Trials of an antibody Fv against a Streptosporangium DUF6907 protein

The target was a DUF6907 domain-containing protein from Streptosporangium: MSETVPPPAPCPKWCVADHTADTPGQRIHLAYVGPFSGPGEVMLRYAQADTADGRTPVVVHLSFLSEGRRYLTDIDWPIAMDWSRILAGLDIRSLGEFAAALGKVAERTMGGEA

The starting Fv, numbered sequentially along each chain, was: VH: QVQLQESGPGLVKPSETLSLTCTVSGGSVGSRKATWGWIRQPPGKGLEWIGSIVSGEPIFYNPSLKSRVTISVDTSKNQFSLKMNSMTAADTAVYYCARLLLRGSDVERLSFTYIVYYWGQGTLVTVSS VL: QSALTQPPSVSGAPGQRVAISCTGSSAFSLRGKDVHWYQQLPRTAPKLLIYGNSRRASGVPDRFSGSQSGTSASLVITGLQPEDEADYFCQSSEDKVPYVVFGTGTKVTVL

All structures and binding effects here were computed rather than measured, and may be mistaken.

The first trial changed heavy-chain proline 58 to asparagine and light-chain lysine 96 to leucine. Binding-wise, the variant was predicted to improve on the start. In CDR-H2, Asn58 stayed against target Tyr32 and hydrogen-bonded to the Gly34 backbone, which proline's side chain cannot do. In CDR-L3, Leu96 gave up hydrogen bonds to target Ser63 and Arg70 and rested against Arg45 and Leu72. Either mutation could have supplied the gain, and the variant became the incumbent.

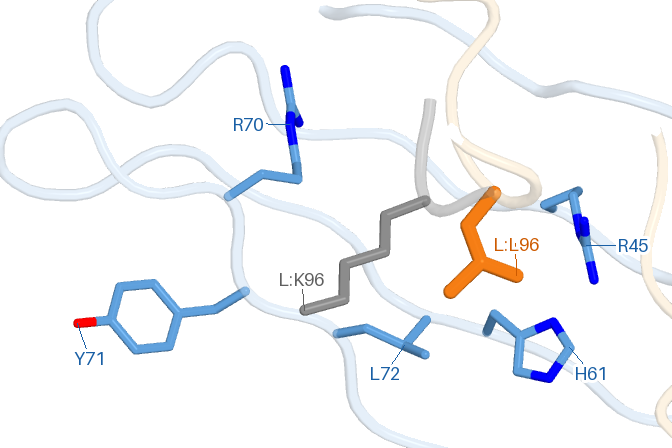
Light-chain lysine 96 (gray) to leucine (orange), with target Arg45, Arg70 and Leu72 in blue. Throughout, dashed lines are the polar contacts of just the one model drawn; the discussion ignores those that don't recur across predictions.

Next came heavy-chain asparagine 58 to phenylalanine, leucine 101 to tyrosine and phenylalanine 112 to tryptophan. The set amounted to a predicted downgrade from the incumbent. Tyr101 made fuller contact with target Asp18, but Phe58 lost the bond to target Gly34, and heavy-chain Val54 left target Val16 and Tyr32. The larger rings apparently did not repay those losses.

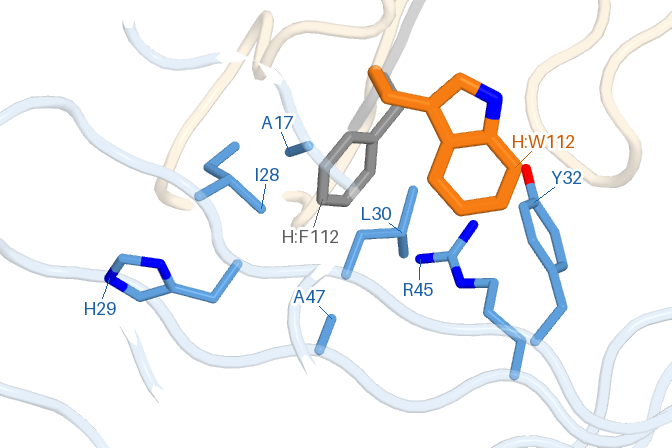
Heavy-chain phenylalanine 112 to tryptophan, with target Leu30, Tyr32 and Arg45.

The third trial changed heavy-chain phenylalanine 60 to tyrosine, glycine 104 to aspartate and tyrosine 114 to arginine. Compared with the incumbent, it showed a large loss of predicted affinity. Phe60 had lain against target Tyr32, Pro35 and Met43, and Tyr114 had hydrogen-bonded to that same tyrosine. The variant could not be placed reliably, so no new contacts explained the loss.

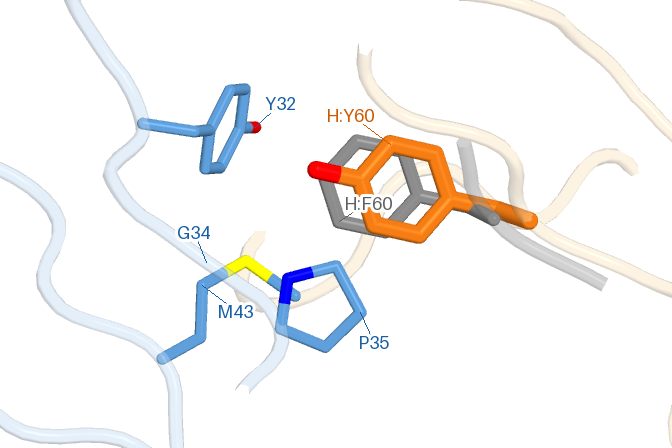
Heavy-chain phenylalanine 60 to tyrosine, with target Tyr32, Pro35 and Met43.

With heavy-chain valine 54 to alanine, arginine 103 to glycine and leucine 110 to lysine, the target was expected to find the Fv a looser partner. Ala54 lost target Val16, and Gly103 lost the salt bridge to target Asp22. Lys110 left target Gln48, Ala49 and Val59 to pair with Asp74, and the pose shifted. The new salt bridge seemed too little compensation for the lost packing.

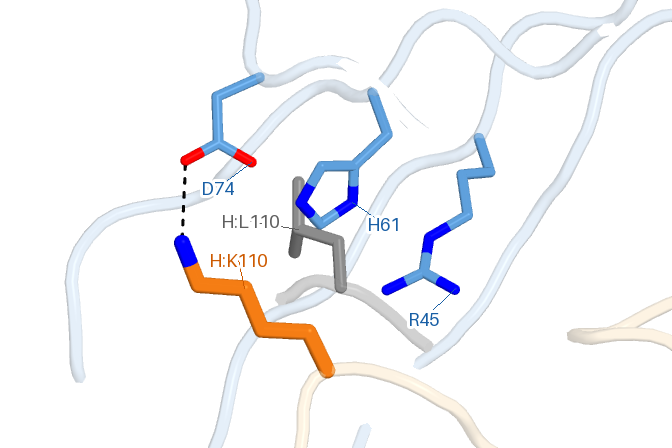
Heavy-chain leucine 110 to lysine, with the old binder laid onto the new pose beside target Arg45, His61 and Asp74.

Introduced together into CDR-H3, heavy-chain leucine 101 to isoleucine, arginine 103 to serine and arginine 109 to lysine were a computed improvement. Ile101 settled against target Asp18, which leucine had only grazed. Ser103 replaced the salt bridge with hydrogen bonds to target Asp22 and the Ala21 backbone, and heavy-chain Gly104 also bonded to that aspartate. A small polar residue may have let the loops fit more closely. Position 109 made no lasting contact either way. All three mutations were carried forward.

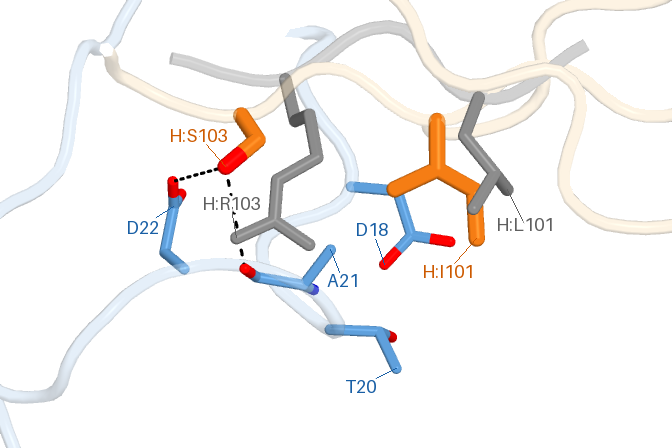
Heavy-chain arginine 103 to serine and leucine 101 to isoleucine, with target Asp18, Ala21 and Asp22.

Once heavy-chain arginine 32 to glutamate, isoleucine 59 to threonine and phenylalanine 112 to tyrosine were introduced, the Fv became a far weaker binder in the prediction. In CDR-H1, Arg32 had hydrogen-bonded to the backbone of target Lys13 and Trp14, whereas glutamate, which cannot donate to backbone carbonyls, only skimmed that loop. Tyr112 kept target Ile28 but lost Leu30 and Arg45, while position 59 remained peripheral.

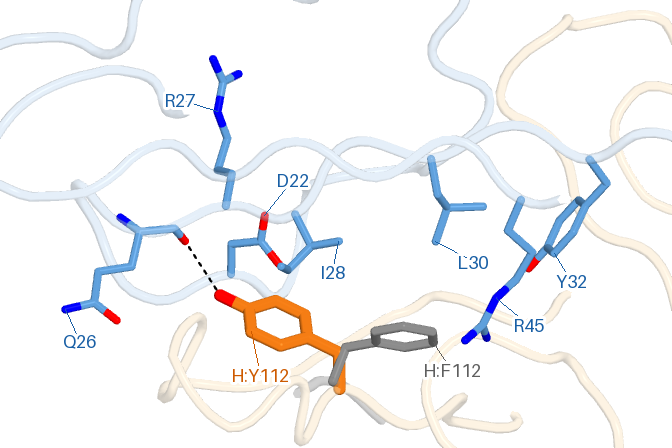
Heavy-chain phenylalanine 112 to tyrosine, with target Ile28, Leu30 and Arg45.

The seventh trial combined heavy-chain serine 103 to tryptophan and glycine 104 to asparagine with light-chain arginine 55 to lysine and aspartate 95 to tryptophan. Predicted binding was impaired. Asn104 still bonded to target Asp22, and Trp95 kept its backbone bond to target Arg45. However, Trp103 lost serine's hydrogen bonds and Lys55 lost those to target Ala21 and Thr23, suggesting that polar contacts along this loop mattered.

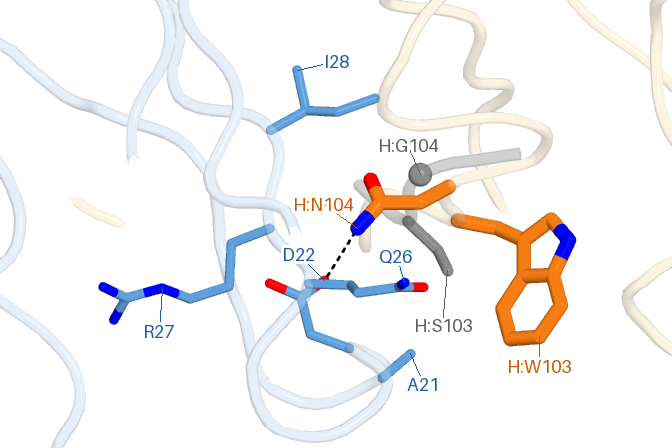
Heavy-chain glycine 104 to asparagine and serine 103 to tryptophan, with target Ala21, Asp22 and Ile28.

Light-chain leucine 96 to arginine and proline 98 to phenylalanine made a roughly neutral pair for modelled binding. Arg96 kept target Leu72 and added a salt bridge to Asp74, while Phe98 merely brushed target Tyr32, where proline had packed. A gain and a loss may have cancelled, and the incumbent stayed.

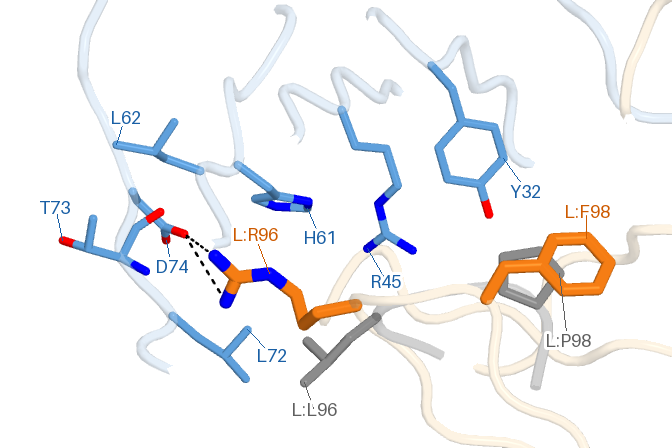
Light-chain leucine 96 to arginine and proline 98 to phenylalanine, with target Tyr32, Leu72 and Asp74.

The ninth trial changed heavy-chain phenylalanine 60 to leucine and leucine 110 to glutamine, plus light-chain valine 97 to tyrosine. Against the incumbent, computed affinity fell sharply. Leu60 no longer reached target Tyr32, and Gln110 lost target Gln48 and Ala49. New hydrogen bonds, including one from Tyr97 to target Glu41, apparently could not replace the nonpolar contact on the strands.

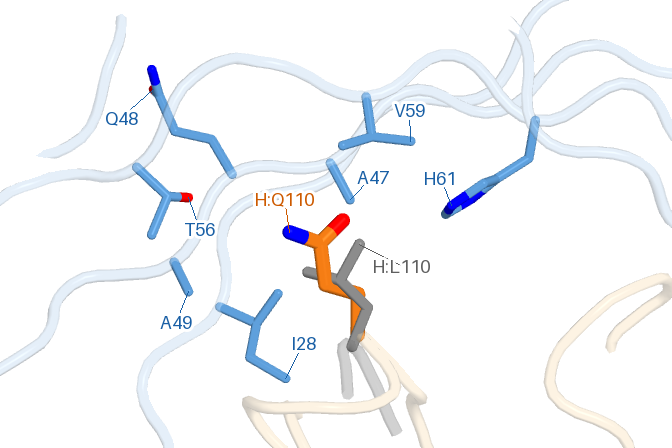
Heavy-chain leucine 110 to glutamine, with target Ala47, Gln48, Ala49 and Val59.

With heavy-chain leucine 110 to phenylalanine and light-chain tyrosine 99 to arginine, the target was predicted to find the Fv an essentially unchanged partner. Phe110 covered target Ala47, Gln48, Ala49 and Val59 just as leucine had, suggesting that this patch accepted either hydrophobic shape. Arg99 lost only faint contacts with target Glu41 and Arg70. Neither mutation was kept.

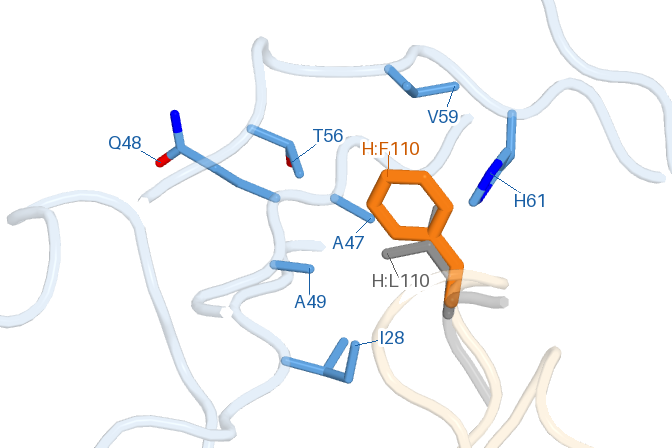
Heavy-chain leucine 110 to phenylalanine, with target Ala47, Gln48, Ala49 and Val59.

Introduced into the incumbent, heavy-chain phenylalanine 60 to threonine and light-chain tyrosine 99 to phenylalanine were a predicted setback. Neither new residue held a steady contact. Tyr99 had contributed little contact to begin with, so the likelier cause was that short, polar Thr60 abandoned target Tyr32, Pro35 and Met43.

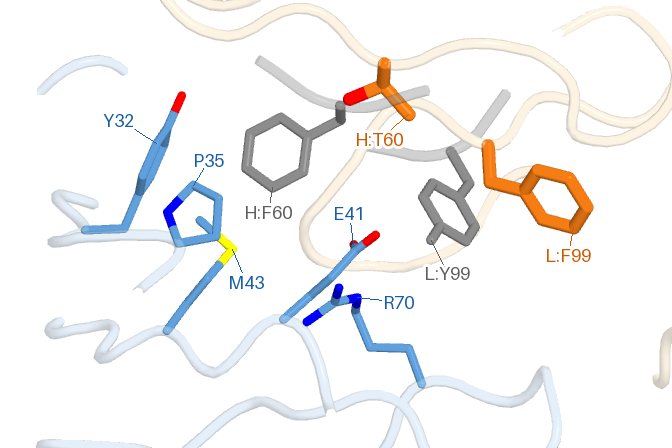
Heavy-chain phenylalanine 60 to threonine and light-chain tyrosine 99 to phenylalanine, with target Tyr32, Pro35, Glu41 and Met43.

Once heavy-chain asparagine 58 to lysine and glutamate 108 to histidine were introduced, the modelled binder became weaker. Lys58 still leaned on target Tyr32 but lost the amide's hydrogen bonds to the Tyr32 and Gly34 backbone. His108 lost target Thr51, and heavy-chain Phe60 slipped off target Tyr32. Asparagine's short amide may have suited this exposed backbone better than a long, flexible cation.

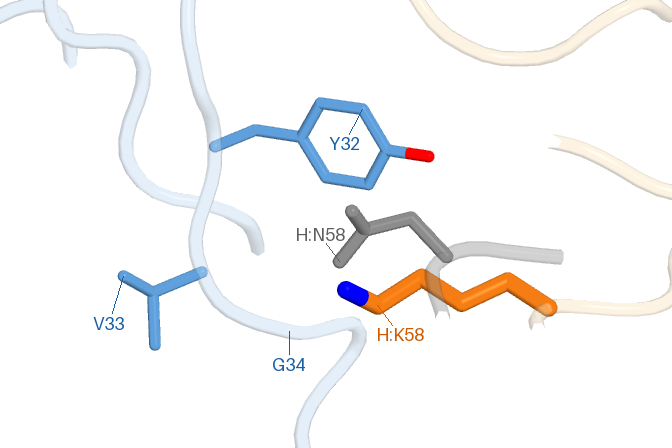
Heavy-chain asparagine 58 to lysine, with target Tyr32, Val33 and Gly34.

The thirteenth trial changed heavy-chain glycine 104 to aspartate, leucine 110 to alanine and phenylalanine 112 to methionine. Binding-wise, the variant was predicted to be severely impaired. Asp104 lost the backbone bond to target Asp22, possibly through charge repulsion. Little Ala110 no longer reached the patch that leucine had covered, and Met112 retained target Ile28 and Leu30 but not Arg45.

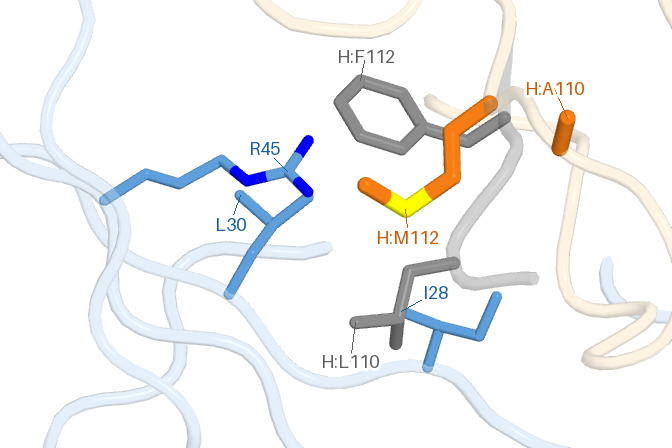
Heavy-chain leucine 110 to alanine and phenylalanine 112 to methionine, with the old binder laid onto the new pose beside target Ile28, Leu30 and Arg45.

The next trial joined heavy-chain phenylalanine 112 to isoleucine with light-chain aspartate 34 to proline, leucine 96 to methionine and valine 97 to proline. Together they were a predicted upgrade. Leu96 had touched target Arg70 and Leu72, whereas flexible Met96 spread across target Met43, Leu44, Arg45, His61, Ser63 and Leu72. Light-chain Asp95 also gained a salt bridge to target Arg45. Pro97 preserved valine's contacts, Ile112 kept only target Leu30, and position 34 stayed off the interface. The closer CDR-L3 fit plausibly helped, although no mutation was isolated. All four entered the incumbent.

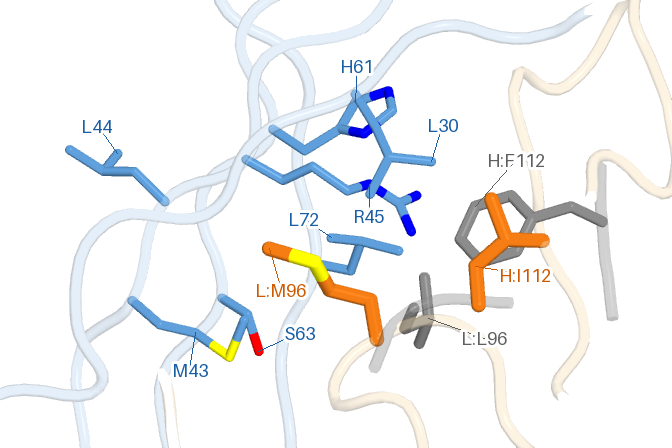
Light-chain leucine 96 to methionine and heavy-chain phenylalanine 112 to isoleucine, with target Leu30, Met43, Arg45 and Leu72.

Heavy-chain arginine 32 to aspartate and isoleucine 59 to serine then came with light-chain tyrosine 51 to glycine and proline 97 to isoleucine. Relative to the incumbent, the variant lost predicted affinity. Asp32 gave up the bond to the target Lys13 backbone, and Gly51 lost target Ala21. Ser59 and Ile97 matched their predecessors' contacts, but the salt bridge between light-chain Asp95 and target Arg45 disappeared.

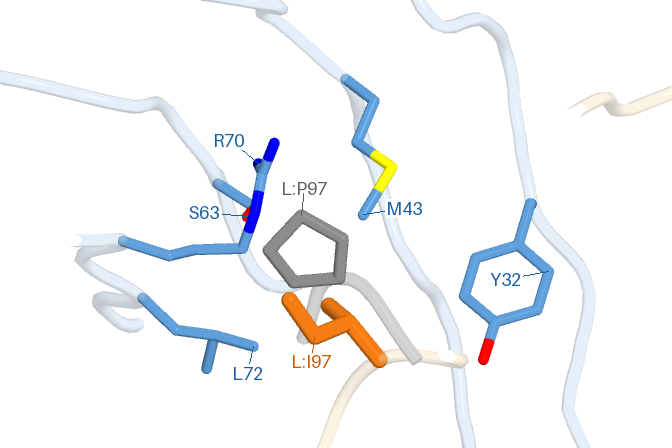
Light-chain proline 97 to isoleucine, with target Met43 and Arg70.

With light-chain arginine 31 to alanine and methionine 96 to leucine, the target was expected to find the Fv about as tight a partner as before. Position 31 had no stable contact in either form. Leu96 kept target Arg45, His61 and Leu72, so methionine's wider reach probably did not explain the earlier gain alone. The incumbent was retained.

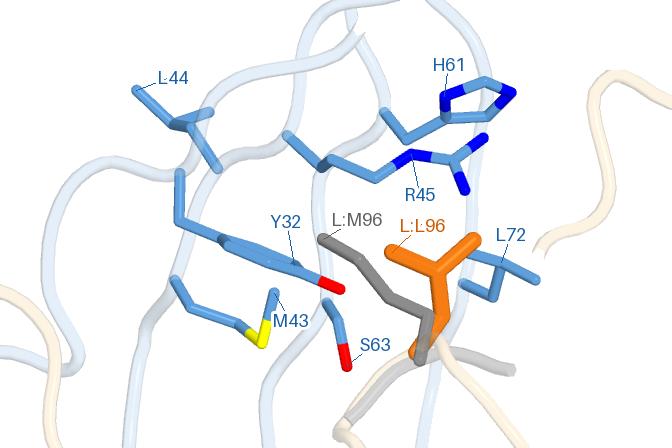
Light-chain methionine 96 to leucine, with target Arg45, His61 and Leu72.

The best design combined the mutations of the first, fifth and fourteenth trials. It was predicted to bind far better than the start, with moderate confidence in its interface: VH: QVQLQESGPGLVKPSETLSLTCTVSGGSVGSRKATWGWIRQPPGKGLEWIGSIVSGENIFYNPSLKSRVTISVDTSKNQFSLKMNSMTAADTAVYYCARLILSGSDVEKLSITYIVYYWGQGTLVTVSS VL: QSALTQPPSVSGAPGQRVAISCTGSSAFSLRGKPVHWYQQLPRTAPKLLIYGNSRRASGVPDRFSGSQSGTSASLVITGLQPEDEADYFCQSSEDMPPYVVFGTGTKVTVL

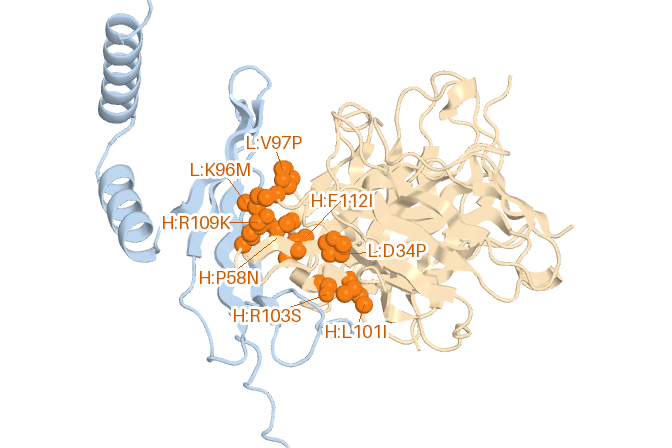
The final complex, with the target pale blue, the binder pale orange and side chains that differ from the start as orange spheres.

On the target's strands, the predictions favored hydrophobic side chains: heavy-chain Phe60 against target Tyr32 and Met43, leucine or phenylalanine at heavy-chain 110 over target Ala47, Ala49 and Val59, and methionine or leucine at light-chain 96 near target Leu72, where arginine was also tolerated. At heavy-chain 112, isoleucine against target Leu30 sufficed.

Elsewhere they favored well-placed polar groups: heavy-chain Arg32, Lys33 and Asn58 bonding to target backbone, heavy-chain Ser103 and Gly104 beside target Asp22, and light-chain Arg55 at target Ala21. Salt bridges joined heavy-chain Lys66 and Arg99 to target Glu41 and Asp18, and light-chain Asp95 to target Arg45.

In the heavy chain, the predictions disfavored acids at 32 or 104, replacements for Asn58 or Phe60, small or polar residues at 110, and larger aromatics at 112. Because every trial combined mutations, each of these preferences remained an inference.